The target was a putative MBF1-like transcription factor from Clostridium.

Target sequence, possibly one domain of the protein: MDKFLIKKQLDYKNNYIYVETHSAAYRIKKSRIEKNLSLKELSSLSGISYNYITALESGTFKTNFKVLKKLSKTLDKPIAYLGYFEDMPEDNFTDKLKKARHYHGDTKKDLADKLGANECTIRYWENEKQVPSIKYIKVIEEYMEILHK

The starting design was a 64-residue minibinder: MTIEEVRKKVEELYKKGKNEEELKKAKKIIQEPIEKGFSDDEEEKYGEIIKLYMELREYVEKNQ

The site ran from target Gly47 to Lys70. It comprised a loop bearing Ile48 and Ser49, a helix presenting Asn51, Tyr52, Thr54 and Ala55, another loop from Thr60 to Asn64, and a helix carrying Lys66, Val67 and Lys70. The binder met it with its second and third helices and the loop between them. All structures and effects on binding described here were computed rather than measured. Each step mutated the binder and was compared with the reference, the best design up to that point.

The first step changed Gln31 to Tyr and Glu43 to Ser. Gln31 had rested against target Phe61 and Lys62 and hydrogen-bonded to the Lys62 backbone, while Glu43 had touched target Ile48 and bonded to the Ser49 backbone. The pair was predicted to destabilize the complex severely, and no reliable binding mode emerged. Disrupting these backbone bonds may have contributed, but the two mutations could not be separated.

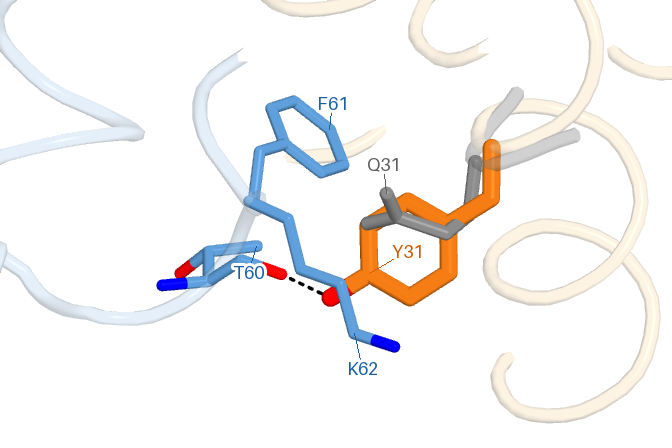
Gln31 to Tyr beside target Thr60, Phe61 and Lys62, with the old side chain gray, the new one orange and target residues blue. Dashes in these pictures mark polar contacts in a single prediction; the text counts only contacts that most of the models share.

Next came Gly47 to Pro, in the third helix, where the glycine backbone had hydrogen-bonded to target Asn51. Binding was predicted to weaken greatly, and the binder could not be placed with confidence. Proline lacks an amide hydrogen and distorts helices, so it probably disturbed this close approach.

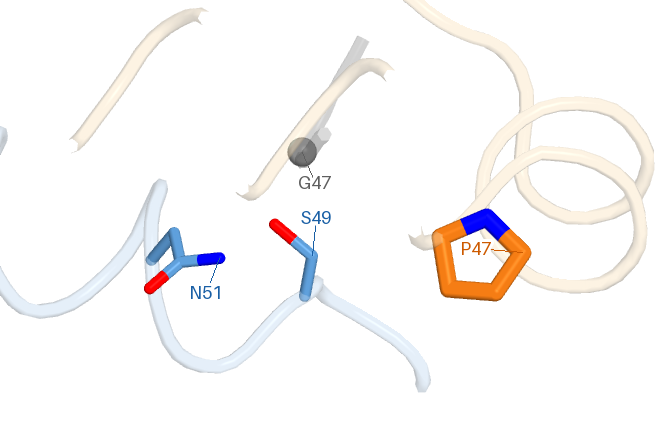
Gly47 to Pro, laid onto the reference pose, with target Ser49 and Asn51.

Ile34 to Asn was then combined with Gly47 to Leu. Ile34 had lain against target Tyr52, Phe61 and Thr63, its backbone bonded to Asn64, and Gly47 had bonded to Asn51. A large destabilization was predicted, with no dependable arrangement of the chains. Either a polar group between aromatic rings or added bulk at position 47 could have been responsible.

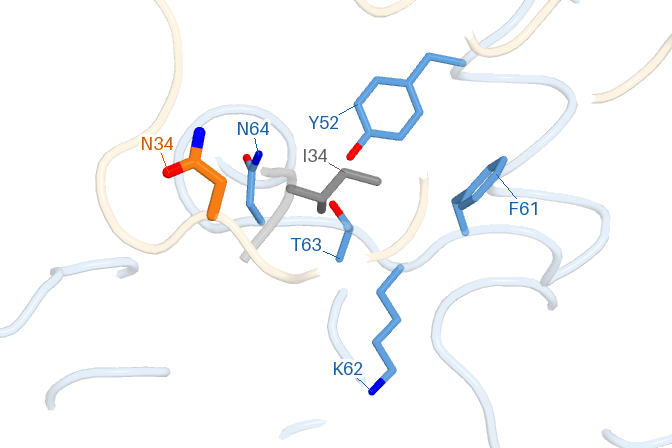
Ile34 to Asn, overlaid on the reference pose, with target Tyr52 and Phe61 to Asn64.

The fourth step paired Gln31 to Phe with Met54 to Asn. Gln31 had engaged target Phe61 and Lys62, and Met54 had covered target Ala55 and Thr60. Together they were predicted to weaken binding sharply, leaving the pose uncertain. Phenylalanine, like the earlier tyrosine, lacks glutamine's amide, and asparagine offers less nonpolar surface than methionine, so either might have done harm.

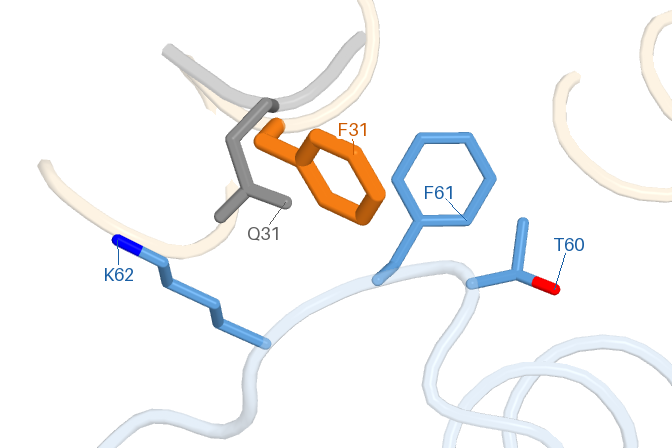
Gln31 to Phe, superimposed on the reference pose, with target Thr60, Phe61 and Lys62.

At the rim of the interface, Glu35 was changed to Asp and Ser39 to Glu. The original residues had only grazed target Lys62 and Lys66, respectively. This variant was predicted to stabilize the complex and became the reference. Asp35 made no persistent contact and Glu39 only brushed Lys66. Extra negative charge near the target's lysines may have helped, although the direct contacts did not explain the gain.

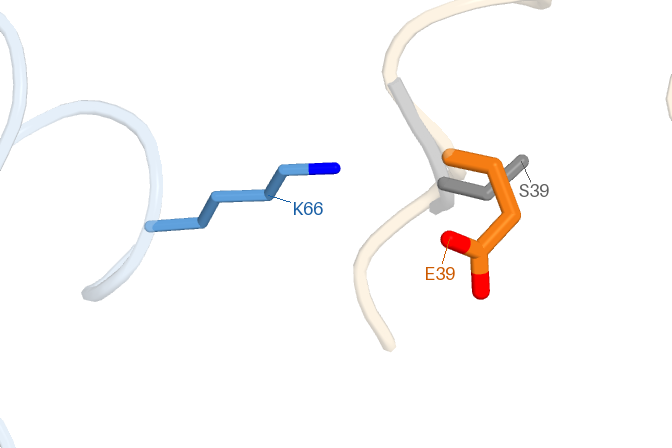
Ser39 to Glu, with target Lys66.

The following step changed Ile30 to Trp and Lys51 to Ser. Ile30 had leaned on target Phe61, whereas Lys51 had scarcely reached target Asn51. The prediction was for much weaker binding, without a well-defined pose. A bulky indole crowding Phe61 seemed the likelier cause, though it was not tested alone.

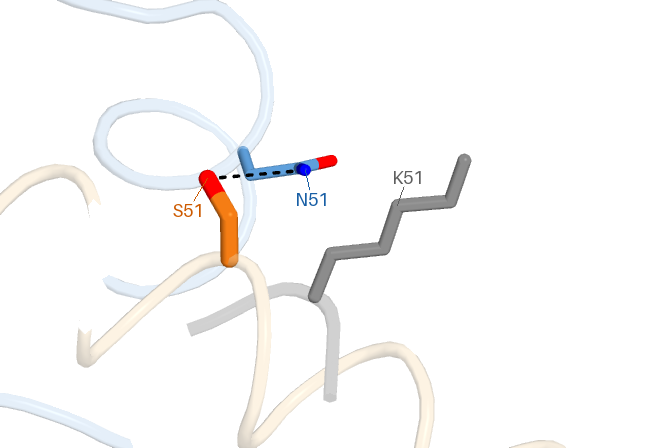
Lys51 to Ser, with target Asn51.

Phe38 to Ser was introduced together with Lys51 to Glu. Phe38, in the binder's loop, had contacted target Tyr52 and made a backbone hydrogen bond to Lys66, and Lys51 had lightly touched target Asn51. The combination was predicted to destabilize the complex. Ser38 kept the backbone bond but lost Tyr52, and Glu51 hydrogen-bonded to Asn51. Binder Glu43 reached target Val67 but released the Ser49 backbone, and binder Asp40 lost its salt bridge to Lys70. These losses apparently outweighed the gains.

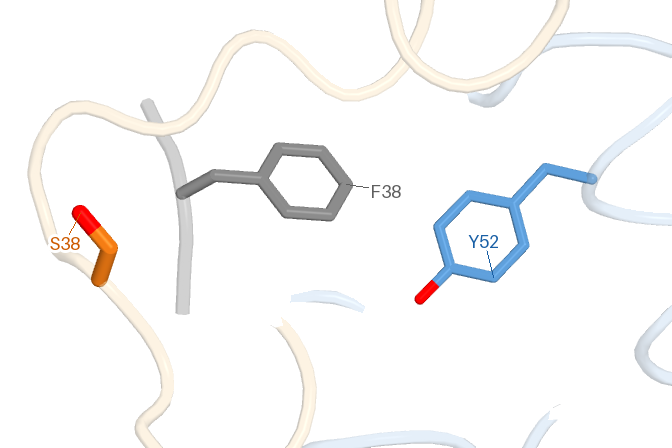
Phe38 to Ser, with target Tyr52.

The eighth step made Phe38 to Ile and Glu43 to Leu. In the reference, Phe38 met target Tyr52 and Lys66, while Glu43 bonded to the Ser49 backbone and formed a salt bridge with Lys70. Binding was predicted to weaken substantially. Ile38 only skimmed Tyr52, Asn64 and Lys66, and Leu43 lay against Lys70, although binder Glu39 gained a salt bridge to Lys66. Poorer coverage of Tyr52 was a plausible cause, shared with the serine variant, but leucine may also have contributed.

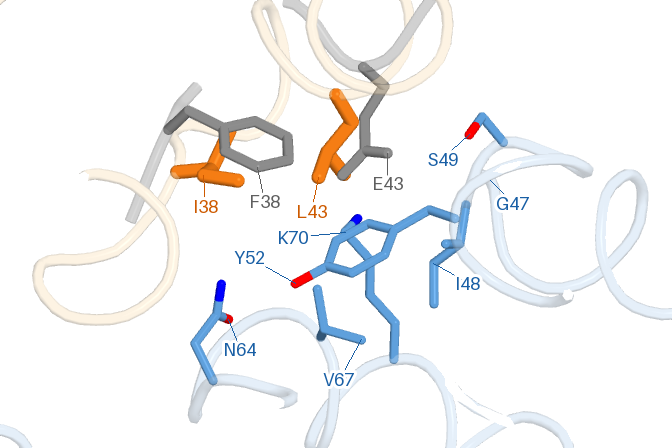
Glu43 to Leu and Phe38 to Ile, with target residues including Ile48, Ser49, Tyr52 and Lys70.

Gly47 to His altered only the residue whose backbone bonded to target Asn51. It was predicted to destabilize the complex strongly. The histidine contacted target Ile48, Ser49 and Tyr52, but the Asn51 bond disappeared. Binder Phe38 left Tyr52, Asp40 left Lys70 and Glu43 left the Ser49 backbone, while Ile34 gained contact with Asn64 and Glu43 with Lys66. The ring seemed to fit only by shifting the interface.

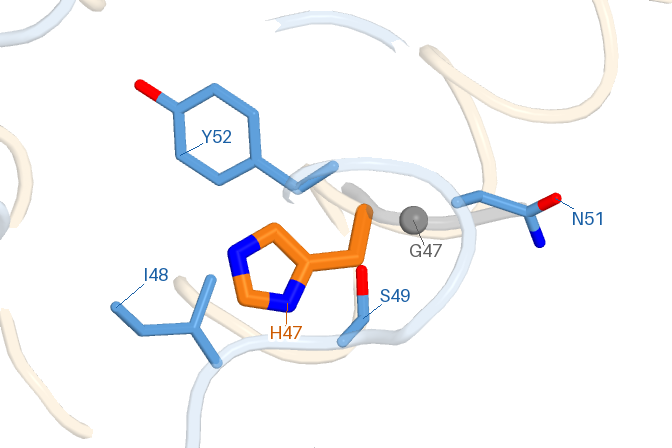
Gly47 to His, with target Ile48, Ser49, Asn51 and Tyr52.

Glu43 to Trp was next paired with Ile50 to Tyr. Glu43 had made polar contacts with target Ser49 and Lys70, and Ile50 had nestled among target Asn51, Tyr52 and Phe61. A steep loss of binding strength was predicted, and no trustworthy pose was found. Either large ring might have obstructed docking.

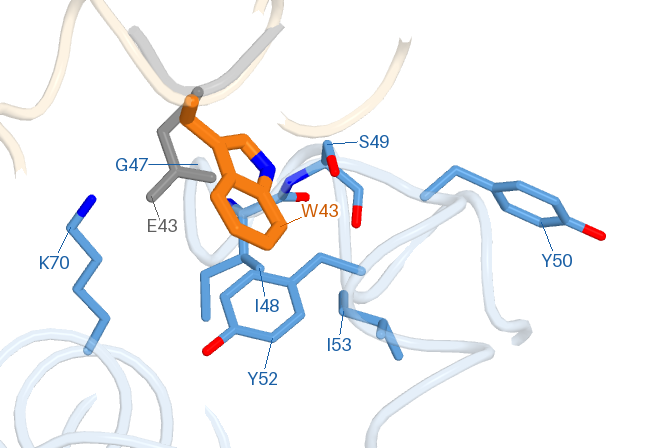
Glu43 to Trp, laid onto the reference pose, with target Gly47 to Tyr50, Tyr52, Ile53 and Lys70.

The eleventh step was Gly47 to Asn, again at the backbone contact with target Asn51. This was predicted to weaken binding, though less than histidine had. Asn47 preserved the backbone bond, lay against target Ser49 and Asn51, and added hydrogen bonds to both. These may have partly repaid the cost of fitting a side chain into a tight space.

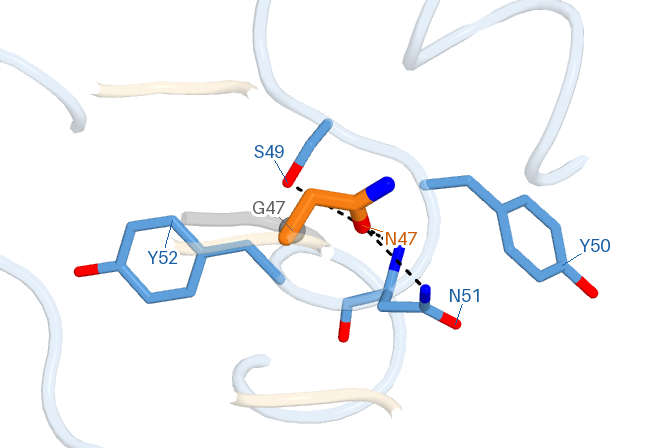
Gly47 to Asn, with target Ser49, Tyr50, Asn51 and Tyr52.

Gly47 to Ala added just a methyl group to the residue bonded to target Asn51. The complex was predicted to be greatly destabilized. Ala47 made only glancing contact with Ser49 and Asn51, the backbone bond was lost, and binder Met54 parted from target Ala55. Size alone could not explain the series, since the larger asparagine fared better. More likely, any side chain hindered the approach, and only asparagine offered compensating hydrogen bonds.

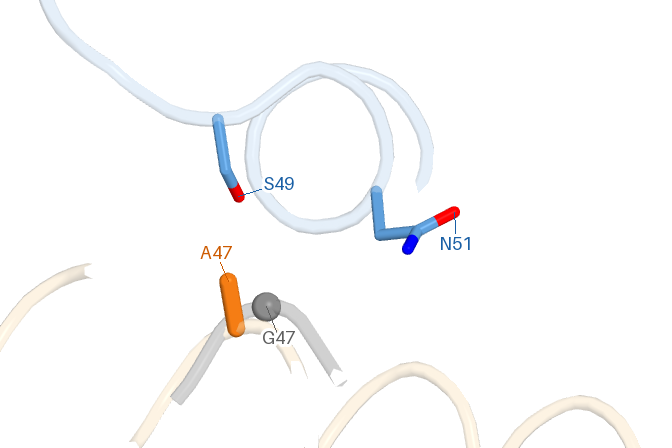
Gly47 to Ala, with target Ser49 and Asn51.

Ile50 to Tyr was then made alone, replacing the side chain seated among target Asn51, Tyr52 and Phe61. It was predicted to weaken binding drastically, and the binder's placement was unresolved. The space probably suited a compact aliphatic group better than a phenol ring. This mutation would have sufficed to account for the tenth step, leaving the effect of Trp43 unknown.

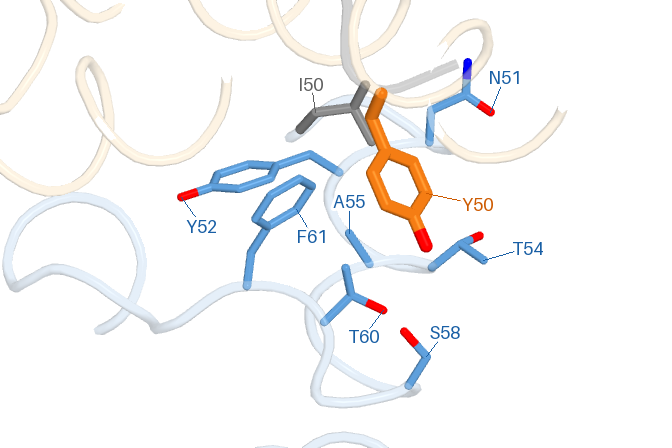
Ile50 to Tyr, with target residues including Asn51, Tyr52, Ala55 and Phe61.

Asp40 to Trp replaced the carboxylate that formed salt bridges with target Lys66 and Lys70. Destabilization of the complex was predicted. Trp40 found no lasting partner, binder Phe38 lost its contacts with Tyr52 and Lys66, and binder Met54 lost target Thr54. The salt bridges had probably helped hold the neighboring loop against the target.

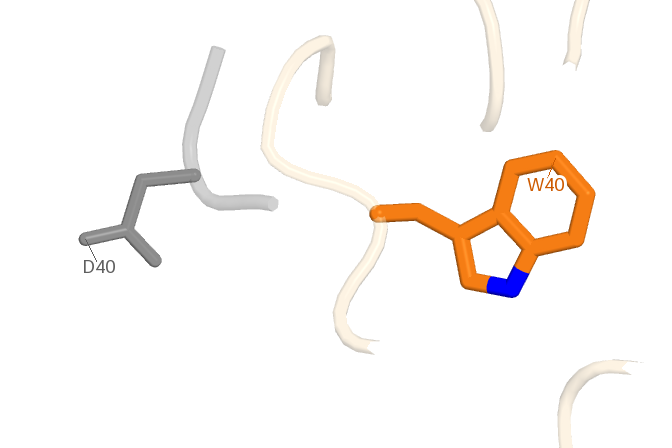
Asp40 to Trp, with the reference binder laid onto the new pose and no target residue near enough to be drawn.

The fifteenth step changed Glu43 to Met, at the side chain that bonded to the target's Ser49 backbone and paired with Lys70. Binding was predicted to strengthen, and the mutation was carried into the reference. Met43 lay along target Ile48 and Ser49, while binder Met54 lost contact with Thr54. Nonpolar packing apparently outweighed the polar bonds given up. Methionine's flexible, unbranched chain may have mattered, but serine, leucine and tryptophan had been tried here only alongside other mutations.

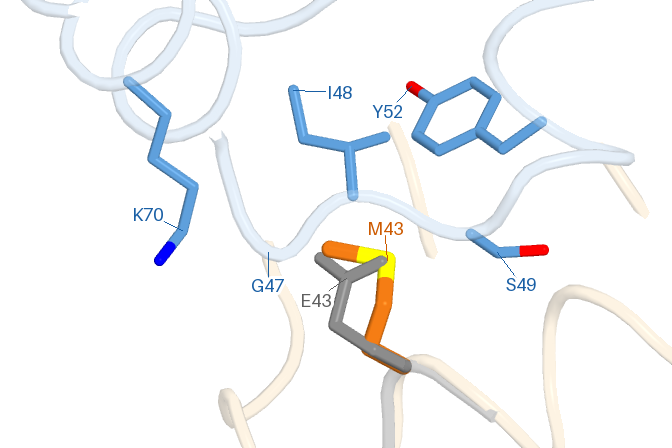
Glu43 to Met, with target Gly47, Ile48, Ser49, Tyr52 and Lys70.

Lys36 to Glu was combined with Tyr46 to Leu. Lys36 had made no sustained contact with the target, and Tyr46 had rested on target Tyr52. The pair was predicted to stabilize the complex, so both entered the reference. Glu36 stayed clear of the target, Leu46 kept the Tyr52 contact, and binder Met54 exchanged Thr60 for Thr54. Leucine may have fitted more snugly, or the charge reversal may have suited the lysine-rich site; neither was isolated.

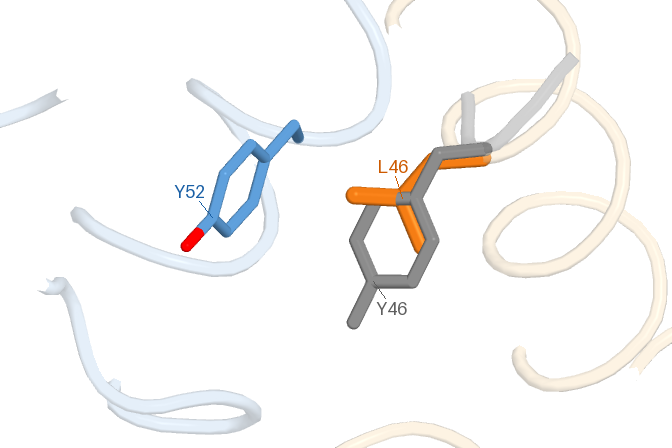
Tyr46 to Leu, with target Tyr52.

Lys27 to Leu and Ile30 to His followed, both at residues that lay against target Phe61. They were predicted to destabilize the complex heavily, and no convincing pose was obtained. As with tryptophan, a ring at position 30 may have fitted poorly beside Phe61, but the loss of Lys27 could also have mattered.

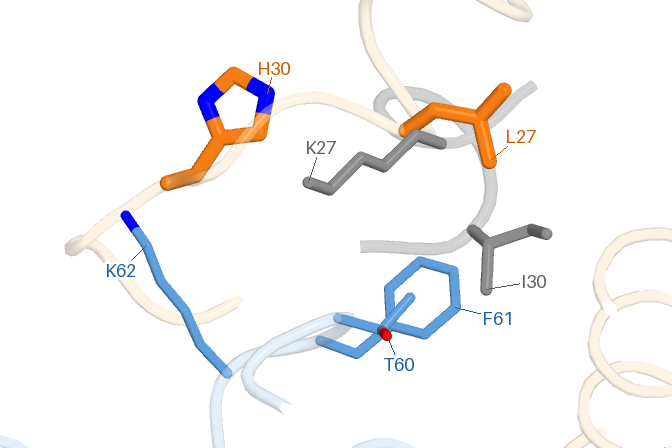
Lys27 to Leu and Ile30 to His, overlaid on the reference pose, with target Thr60, Phe61 and Lys62.

Asn19 to Thr was made with Lys51 to Gly. Asn19 sat in a loop without regular target contact, and Lys51 lay against target Asn51. Predicted binding was essentially unchanged, and the reference was kept. Thr19 remained off the interface and Gly51 hardly reached Asn51, suggesting that the lysine contributed little.

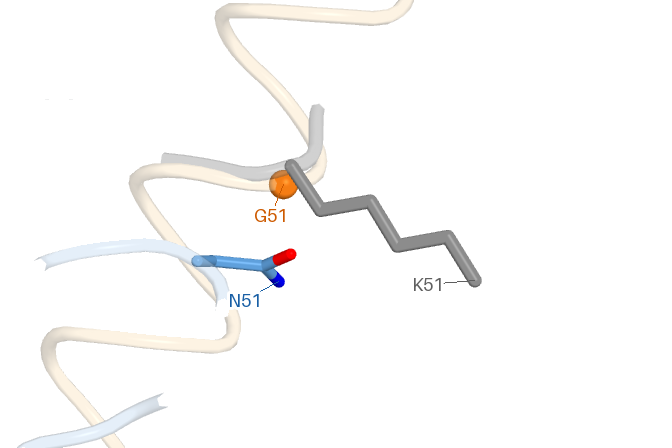
Lys51 to Gly, with target Asn51.

The best design overall therefore came from the sixteenth step and carried Glu35 to Asp, Lys36 to Glu, Ser39 to Glu, Glu43 to Met and Tyr46 to Leu. It was predicted to bind far more strongly than the starting design, with a confidently modelled interface.

Final sequence: MTIEEVRKKVEELYKKGKNEEELKKAKKIIQEPIDEGFEDDEMEKLGEIIKLYMELREYVEKNQ

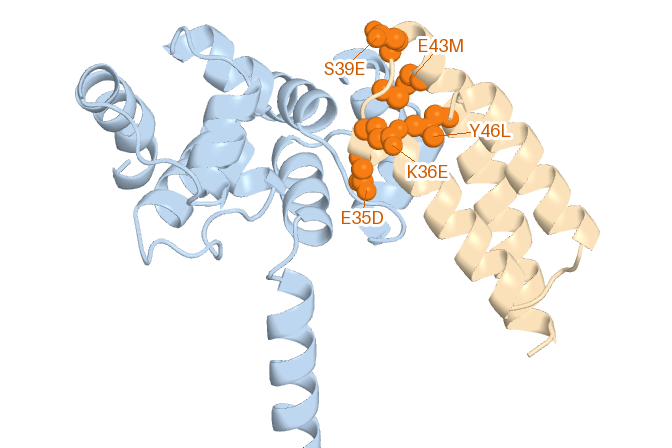
The final complex, with the target pale blue, the binder pale orange and side chains differing from the start shown as orange spheres.

Overall, the predictions favored a binder that covered target Tyr52 and Phe61 with closely fitting nonpolar groups. Binder Ile34 and Ile50 touched both rings, Phe38 and Leu46 lay on Tyr52, and Lys27, Ile30, Gln31 and Tyr53 surrounded Phe61. Met43 suited target Ile48 and Ser49, and Met54 covered Thr54 and Ala55. Among polar contacts, the predictions favored glycine at binder position 47, with its backbone bond to target Asn51, and a carboxylate at position 40 facing Lys66 and Lys70. Further acidic residues nearby accompanied gains, and hydrogen bonds from binder Gln31 to Lys62, Ile34 to Asn64 and Arg57 to Thr60 were retained. Binder position 51 appeared tolerant.

The clearest mutations to avoid were any of the side chains tried at position 47, tyrosine at 50 and tryptophan at 40. On the weaker evidence of paired mutations, the predictions also disfavored rings at 30 and 31, asparagine at 34 and 54, and smaller replacements for Phe38.